# An antibody Fv against a Nocardia protein

The target is the protein-tyrosine-phosphatase-like N-terminal domain-containing protein from Nocardia.

Target sequence: MTQSPVDHAAHPRGDLPLDQKLALEAAAARLLREFGDHTDEHTIDHLLYSTYNRVARQAKVETFLPLLAERFTRERLQAMTAPG

Starting Fv, numbered sequentially along each chain: VH: QVQLVQSGAEVKKPGASVKVSCKAFGYINDFQSVHWVRQAPGQGLEWVGWIRPANGRTNYAQKFQGRVTMTRDTSISTAYMELSRLRSDDTAVYYCARYSPTRFLFPSFAYWGQGTMVTVSS VL: DIQMTQSPSSVSASVGDRVTIACRASQSVDGFLNWYQQRPGKAPQLLIYAASSLESGVPSRFSGSGSGTDFTLTINSLQPEDFATYYCQQSESGPLTFGGGTKLEIK

The predicted pose of the binder on its target:
């Protein structure tokens, strides 16, 4: 199974390259700690994974994709939760 | 490794309540939810809801809203599920389930309790 | 709510056979699909997560495939301990839902 930047949308999430998987694991853990009072694991996982796949379709390299996906997911979670 | 140990079987009359416990042994993460899943005899699995031990937040399947209460005591790594106004069709094995404490991506029920049989009969 | 439909509801097979079990979601669950095995009188055990990732300790004769709405569990070269009930479960959105199960029986 081959993982490349252009082909993420066609693969189950379990076939991500190890470095991307580890980075996304860390991102998911951070987001859960930050937003766990307002949302749940499957919501965070879905948002993070869907965002990752969206940005990956446009990327030429994978190095920054997990950080970018985390940033956009944080922005979406902030918009979904009421102030305070 | 994580092990989940549940309280023993219960026999109840219609209209009563039951409270099932689920104690975790080993490394756990209180930020991750504890889920409850039931299985009527000869039937499939039905999700009841979850509780997040760190903050006590809960989410219940609509079918159980108003009848289920999930609580926890983090000092003893124990989650509880209480079901009230029991009916005969609440007869089932009730399981607790948890995610792997080191997996936050692709959450899946890596650990299950042994199950608690709750029998509701006249 | 996302409904999960498994087929067949039961299957008879012999040791050494290859068996496939299908799971269909009422809407896309992307790759957020888990498979569990349940032996009689026992709690379910995780086999596969994220549609195709094998849980630690699960024999390589088990495999999962699919994405979106259509998923398959395949068991190659059935062993006596594989005669059990298999459930798919989506984790894309709450409420989390299970398929109705597929009972695998010895022929």
């Amino acid at each position: 199974m081959t993982q490349s930047p252009v082909d993420h949308a066609a693969h189950p999430r379990g076939d991500l390259p190890l470095d991307q998987k580890l980075a996304l694991e860390a991102a998911a853990a951070r987001l859960l700690r930050e937003f766990g009072d307002h949302t749940d694991e499957h919501t965070i996982d879905h948002l993070l994974y869907s965002t990752y796949n969206r940005v990956a379709r446009q990327a030429k390299v994978e190095t920054f994709l997990p950080l970018l996906a985390e940033r956009f997911t944080r922005e979406r979670l902030q918009a979904m939760t009421a102030p305070g | 490794q994580v092990q989940l140990v549940q309280s023993g079987a219960e026999v109840k009359k219609p209209g009563a309540s039951v409270k099932v416990s689920c104690k975790a042994f080993g490394y756990i993460n209180d930020f991750q939810s504890v889920h409850w899943v039931r299985q009527a005899p000869g039937q499939g699995l039905e999700w009841v809801g979850w509780i997040r031990p760190a903050n006590g937040r809960t989410n219940y399947a609509q079918k159980f809203q108003g009848r289920v209460t999930m609580t926890r005591d983090t000092s003893i790594s124990t989650a509880y599920m209480e079901l009230s106004r029991l009916r005969s069709d609440d007869t089932a094995v009730y399981y607790c389930a948890r995610y792997s404490p080191t997996r936050f991506l692709f959450p899946s029920f890596a650990y299950w309790g042994q199950g608690t049989m709750v029998t509701v009969s006249s | 709510d996302i409904q999960m439909t498994q087929s067949p509801s039961s299957v008879s097979a012999s040791v050494g056979d290859r068996v496939t079990i299908a799971c269909r979601a009422s809407q896309s669950v992307d790759g957020f699909l888990n498979w569990y095995q349940q032996r009689p009188g026992k709690a379910p055990q995780l086999l596969i997560y994220a549609a195709s990732s094998l849980e630690s300790g699960v024999p390589s004769r088990f495999s999962g495939s699919g994405s979106g709405t259509d998923f398959t569990l395949t068991i190659n070269s059935l062993q006596p301990e594989d005669f059990a009930t298999y459930y798919c479960q989506q984790s894309e959105s709450g409420p989390l839902t299970f398929g109705g199960g597929t009972k695998l029986e010895i022929k």

All structures and effects on binding described here come from a prediction model, not from laboratory measurement.

## The heavy CDR3 loop

Problem: Round 1 swaps heavy leucine 105 to threonine and heavy phenylalanine 106 to tyrosine. How does the loop take two added hydroxyls?

Solution: It comes out far behind in the prediction, so the starting design remains the reference, the best so far. Heavy Leu105 rests against target Leu24 and Glu25, and heavy Phe106 against target Arg13. The variant has no reliable placement. Threonine may offer too little nonpolar surface, but either swap could be responsible.

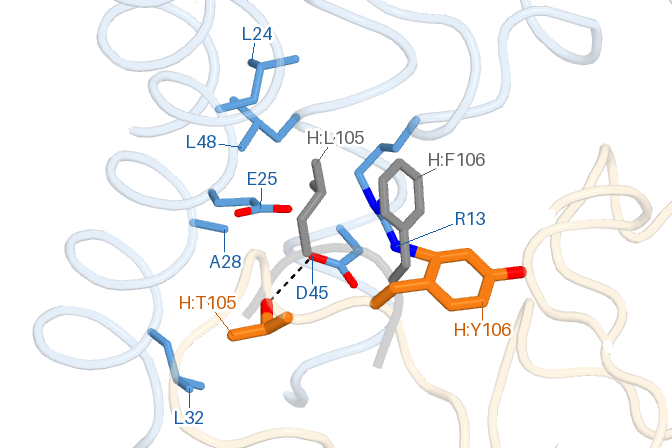
Heavy leucine 105 to threonine and phenylalanine 106 to tyrosine near target Arg13, Leu24 and Glu25, with old side chains gray, new ones orange and target residues blue. Here and below, any dashes link polar atoms that lie close in one sampled model; some don't hold up in repeat predictions, and the text doesn't count them.

Problem: What follows in round 2 from heavy threonine 102 to glutamate, heavy arginine 103 to glutamine and heavy proline 107 to leucine?

Solution: By the model, binding is much less likely. Heavy Thr102 and Arg103 only graze target Glu25, while heavy Pro107 lies against target Glu41, His42 and Asp45. No dependable complex emerges, though making the loop more negative beside these acids plausibly causes repulsion.

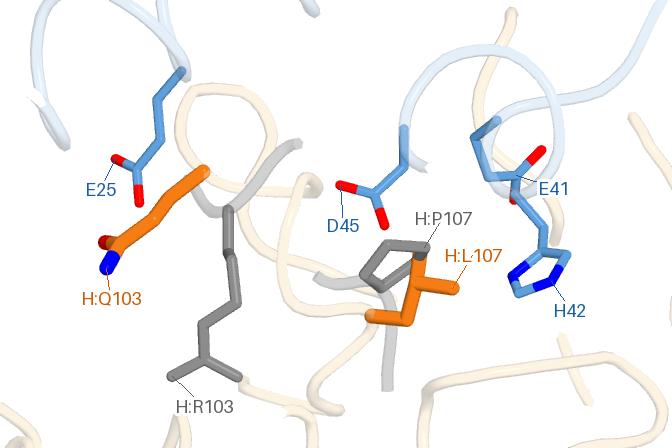
Heavy proline 107 to leucine and arginine 103 to glutamine, with target Glu25, Glu41, His42 and Asp45.

## The CDR1 loops and light CDR3

Problem: Round 3 combines heavy phenylalanine 31 to aspartate, light glycine 31 to lysine and light glycine 94 to serine. Which way does it go?

Solution: The variant comes out ahead in the prediction and becomes the reference. Heavy Phe31 leans on target Arg33, whereas aspartate forms a salt bridge with it and also touches target Leu32. Light Lys31 just brushes target Tyr49, as light Ser94 does target Asp40. Heavy Arg52 also moves its salt bridge from target Glu41 to Asp37. Charge pairing is an appealing explanation, but the three swaps share the credit.

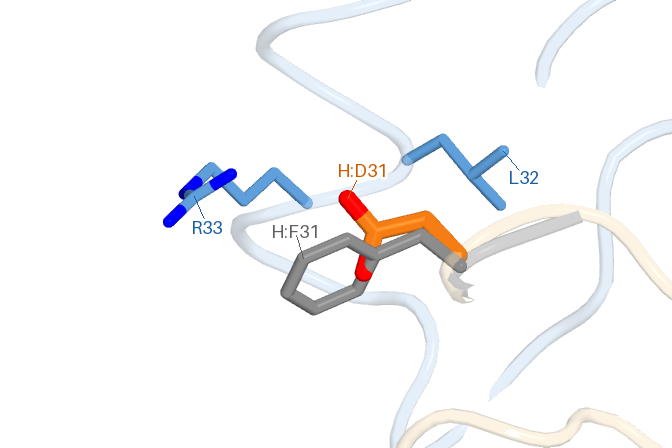
Heavy phenylalanine 31 to aspartate beside target Leu32 and Arg33.

## Contacts along the target helices

Problem: How does round 4 fare with heavy phenylalanine 104 to asparagine, light tyrosine 49 to phenylalanine and light leucine 96 to valine?

Solution: It is less likely to bind, by the model. Heavy Asn104 keeps the backbone hydrogen bond to target Glu25 and the packing against Ala28 and Ala29, but loses target Leu32. Light Val96 still meets target His42, and light 49, in the framework, makes no lasting contact either way. Poorer coverage of the nonpolar patch is the likely cost.

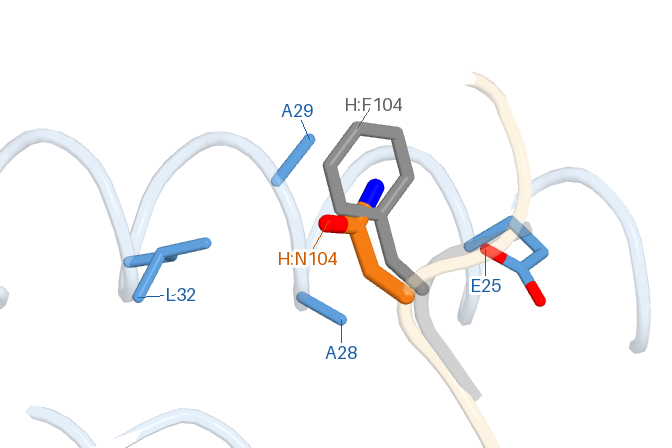
Heavy phenylalanine 104 to asparagine, facing target Glu25, Ala28, Ala29 and Leu32.

Problem: In round 5, what comes of heavy glutamine 32 to glutamate, heavy leucine 105 to valine and light serine 91 to glutamine?

Solution: The prediction puts it far behind, without a settled pose. In the reference, heavy Gln32 skims target Leu32 and Glu41, heavy Leu105 covers target Leu24, Glu25 and Ala28, and the light Ser91 backbone bonds to target His42. Repulsion from glutamate, valine's shorter reach or crowding by glutamine could each contribute.

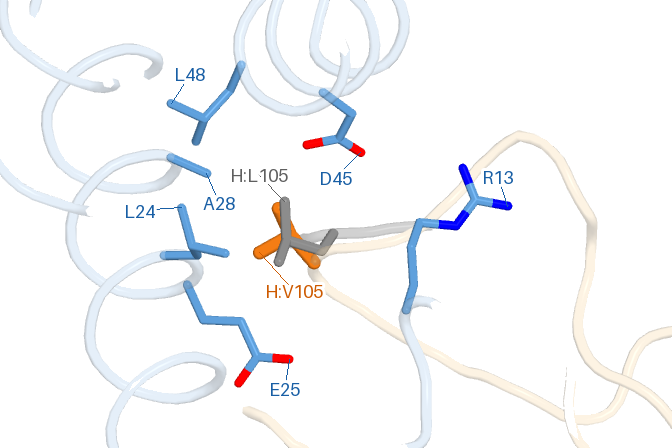
Heavy leucine 105 to valine among target Leu24, Glu25, Ala28 and Leu48.

Problem: Round 6 takes heavy tyrosine 99 to arginine, heavy phenylalanine 106 to glycine and light glutamate 92 to glycine. What is the net effect?

Solution: This design comes out behind in the prediction. Heavy Arg99 forms salt bridges with target Glu41 and Asp45, replacing tyrosine's packing on Glu41 and hydrogen bond to His42. However, heavy Gly106 loses target Tyr49 and the backbone bond to Asp45, light Gly92 hardly reaches target His46, and heavy Leu105 lets go of target Leu24. The glycines may loosen the loops more than the new charge can repay.

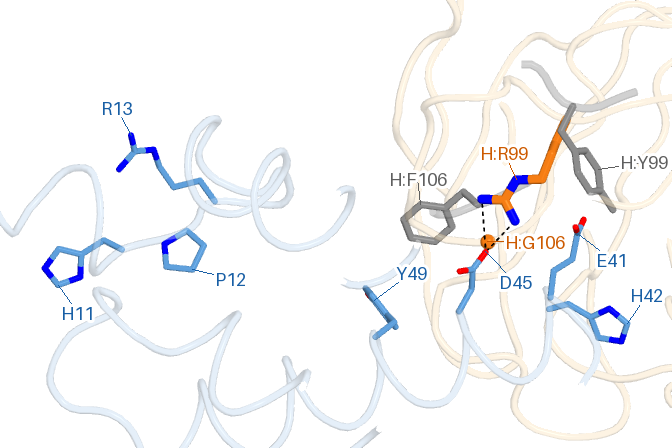
Heavy tyrosine 99 to arginine and phenylalanine 106 to glycine, with target Glu41, His42, Asp45 and Tyr49.

Problem: Where does round 7 land with heavy leucine 105 to tyrosine, light serine 52 to tyrosine and light leucine 96 to asparagine?

Solution: Far behind, according to the model, which cannot place it with confidence. Light Ser52 has no regular partner, but both leucines pack against the target, heavy 105 around Leu24 and light 96 on His42. Changing two packing residues together leaves the cause open.

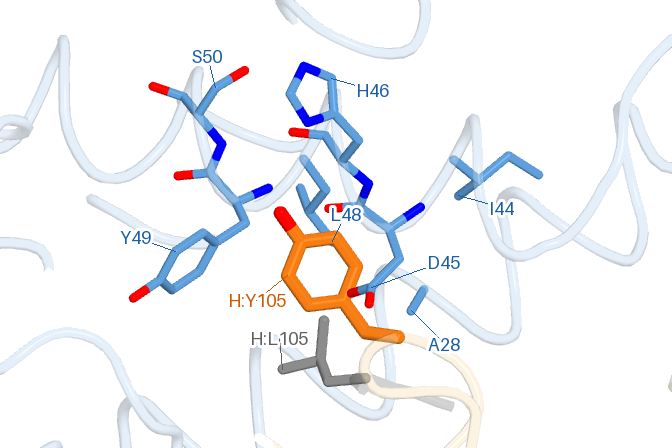
Heavy leucine 105 to tyrosine, laid onto the reference pose near target Ala28, Leu48 and Tyr49.

Problem: What about round 8, with heavy arginine 57 to serine, heavy leucine 105 to valine and light phenylalanine 32 to isoleucine?

Solution: The model finds it much less likely to bind and gives no trustworthy arrangement. Heavy Arg57 normally lies along the target loop from Asp37 to Thr39, and light Phe32 covers target Asp45, His46 and Tyr49. All three side chains shrink, which probably thins the packing in several places.

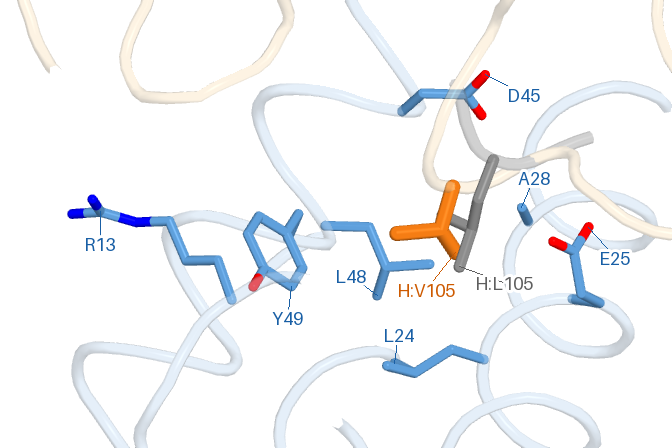
Heavy leucine 105 to valine near target Leu24, Glu25, Ala28 and Tyr49.

Problem: Round 9 pairs heavy proline 107 to isoleucine with light lysine 31 to threonine. How does the pair compare?

Solution: It is more likely to bind, by the model, and both swaps enter the reference. Heavy Pro107 sits against target His42 and Asp45; isoleucine packs against Glu41 and His42 and makes a backbone hydrogen bond to Asp45. Proline lacks the amide hydrogen for such a bond, which may explain the gain, although leucine has one too and round 2's combination falls far behind. Light Thr31 may also help by trading a faint touch on target Tyr49 for packing on Arg13.

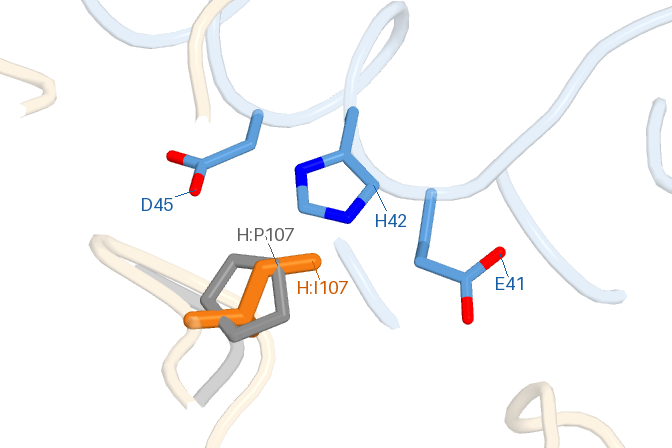
Heavy proline 107 to isoleucine beside target Glu41, His42 and Asp45.

Problem: What does round 10 yield from heavy tyrosine 99 to arginine, heavy phenylalanine 104 to threonine and light glutamate 92 to tyrosine?

Solution: The prediction is about level, and the reference stays. Heavy Arg99 again pairs with target Glu41 and Asp45, and light Tyr92 adds backbone bonds to target His42 and His46. Heavy Thr104 keeps target Ala29 but gives up Ala28 and Leu32. Polar gains and packing losses seem to cancel.

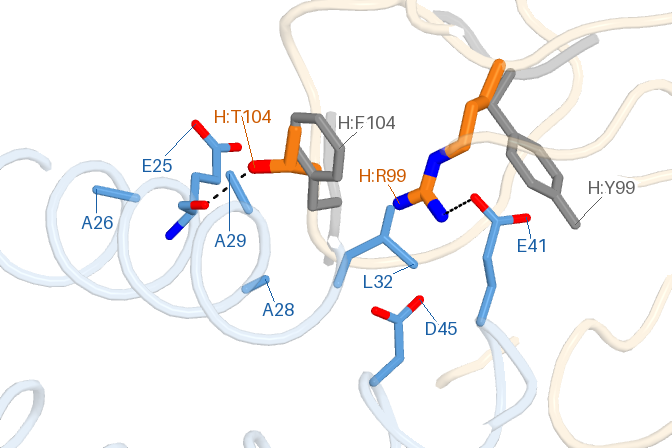
Heavy phenylalanine 104 to threonine and tyrosine 99 to arginine, with target Ala28, Ala29, Leu32, Glu41 and Asp45.

Problem: Round 11 brings heavy isoleucine 107 to proline, light phenylalanine 32 to methionine and light leucine 96 to tryptophan. What happens?

Solution: Binding becomes far less likely in the model, and the pose is uncertain. Proline cannot donate the backbone bond to target Asp45, methionine removes the ring lying against target His46 and Tyr49, and tryptophan may crowd target His42. Their separate costs are unknown.

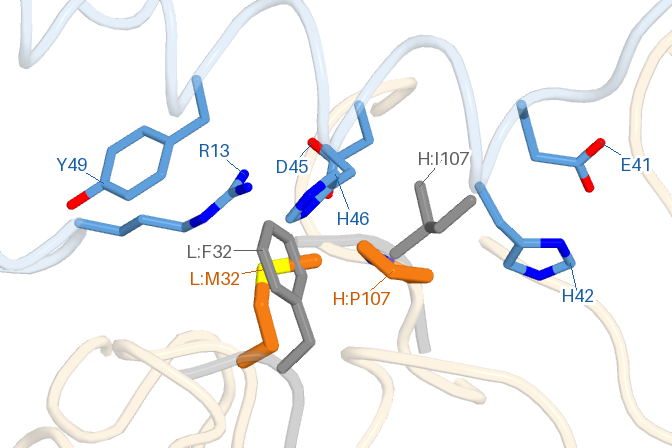
Heavy isoleucine 107 to proline and light phenylalanine 32 to methionine, near target His42, Asp45, His46 and Tyr49.

Problem: How do heavy leucine 105 to tyrosine, light threonine 31 to lysine and light glutamate 92 to tyrosine fare in round 12?

Solution: Together they come out ahead in the prediction and are carried forward. Heavy Tyr105 retains target Leu24 and Glu25 while exchanging Ala28 and Asp45 for Leu48 and Tyr49. Light Lys31 keeps target Arg13 and adds Tyr49, while light Tyr92 packs on target His46 as glutamate does. Light Asp30 also reaches target Tyr49, and light Ser94 bonds to target Asp40. Fuller enclosure of target Tyr49 may be the benefit. Since round 7 also contains heavy Tyr105, its effect appears to depend on the surrounding residues.

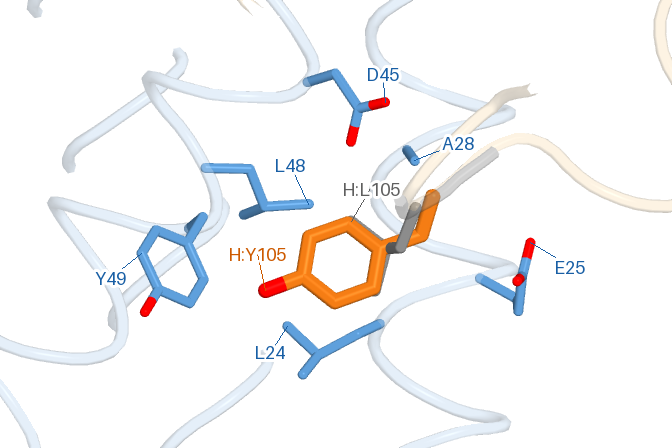
Heavy leucine 105 to tyrosine among target Leu24, Glu25, Leu48 and Tyr49.

Problem: Round 13 swaps heavy tyrosine 99 to arginine, heavy phenylalanine 104 to isoleucine and light lysine 31 to glycine. Where does it stand?

Solution: It falls far behind in the prediction, with no clear docking. The swaps remove the rings on target Glu41 and His42 and on the Ala28, Ala29 and Leu32 patch, along with lysine's reach to target Arg13 and Tyr49. Isoleucine is nonpolar, but perhaps cannot match phenylalanine's shape.

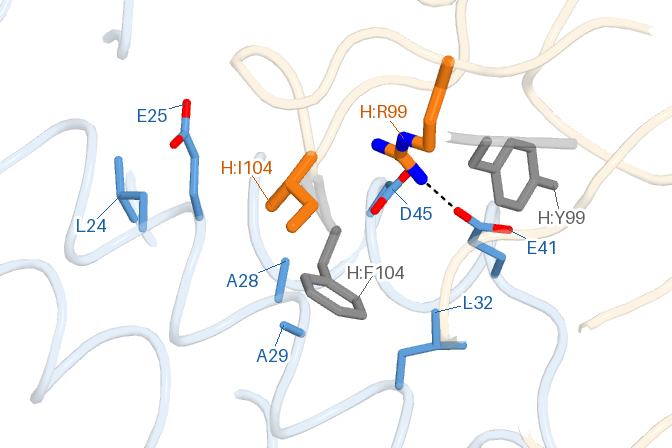
Heavy phenylalanine 104 to isoleucine and tyrosine 99 to arginine, with target Ala28, Leu32, Glu41 and Asp45.

Problem: What results in round 14 from heavy tyrosine 99 to arginine, heavy tyrosine 105 to arginine and light phenylalanine 32 to arginine?

Solution: By the model, this Fv is much less likely to bind and has no convincing position. The replaced rings cover target residues including His42, Leu48 and Tyr49. Although acids lie nearby, positive charge apparently cannot substitute for that much packing.

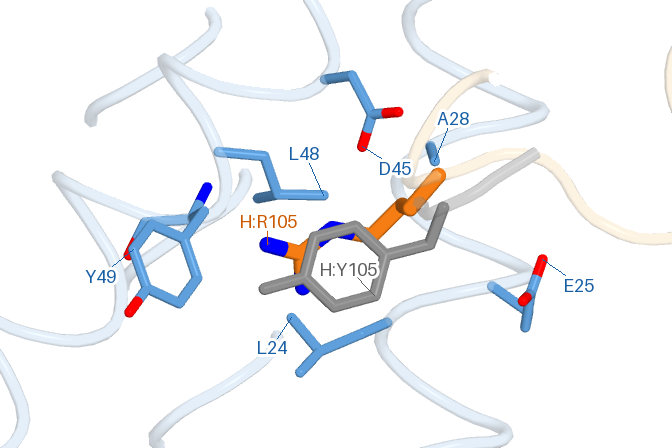
Heavy tyrosine 105 to arginine, laid onto the reference pose near target Leu24, Glu25, Leu48 and Tyr49.

## The CDR1 and light CDR3 rim

Problem: Round 15 tries heavy glutamine 32 to proline, light lysine 31 to aspartate and light tyrosine 92 to glycine. How does the design respond?

Solution: The prediction leaves it far behind and its placement unresolved. Light Asp31 might pair with target Arg13, but it replaces a long side chain that also reaches target Tyr49. Glycine removes the ring on target His46, and proline could distort heavy CDR1 beside heavy Ser33, which bonds to target Glu41.

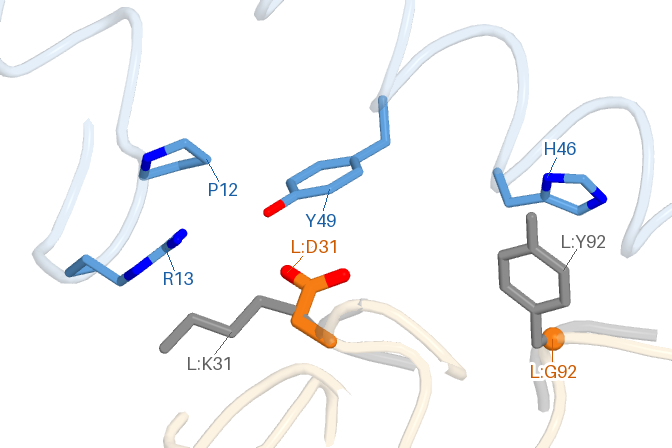
Light lysine 31 to aspartate and tyrosine 92 to glycine, laid onto the reference pose near target Arg13, His46 and Tyr49.

## The whole interface

The best design is that of round 12, far ahead of the start in the prediction, with a moderately confident modelled interface. It differs from the start by heavy Asp31, Tyr105 and Ile107 and light Lys31, Tyr92 and Ser94.

Final sequence: VH: QVQLVQSGAEVKKPGASVKVSCKAFGYINDDQSVHWVRQAPGQGLEWVGWIRPANGRTNYAQKFQGRVTMTRDTSISTAYMELSRLRSDDTAVYYCARYSPTRFYFISFAYWGQGTMVTVSS VL: DIQMTQSPSSVSASVGDRVTIACRASQSVDKFLNWYQQRPGKAPQLLIYAASSLESGVPSRFSGSGSGTDFTLTINSLQPEDFATYYCQQSYSSPLTFGGGTKLEIK

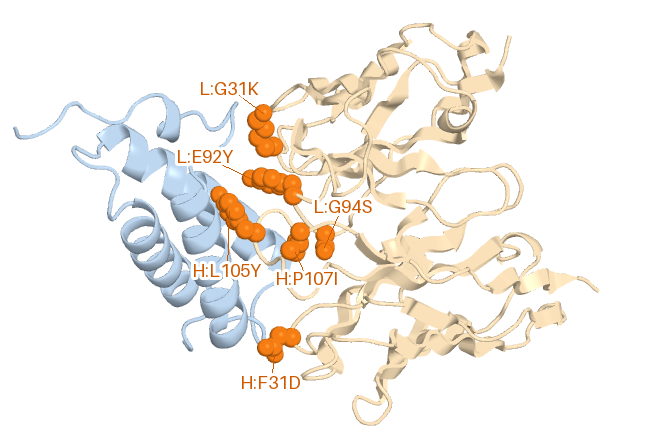
The final complex, with the target pale blue, the binder pale orange and side chains that differ from the start as orange spheres.

The predictions favor a heavy CDR3 rich in rings: Tyr99 on target Glu41 and His42, Phe104 on target Ala28, Ala29 and Leu32, Tyr105 spanning target Leu24 and Leu48, and Phe106 on target Tyr49. This loop meets target Glu25 and Asp45 with backbone hydrogen bonds, including one from heavy Ile107.

Around it, they favor polar partners for target Asp37 and Glu41, supplied by heavy Ser33, Arg52, Asn55 and Arg57. Heavy 31 accepts aspartate, though its salt bridge is absent from the final model. The light chain supplies a long Lys31 beside target Arg13, aromatic Phe32 and Tyr92 on target His46, and a medium-sized nonpolar Leu96 on target His42.

The predictions disfavor combinations that put threonine, valine or arginine at heavy 105, replace contact rings with glycine, or alter light Phe32 or Leu96. No combination with arginine at heavy 99 or a smaller residue at heavy 104 comes out ahead. Since every round changes several residues, each of these preferences remains an inference.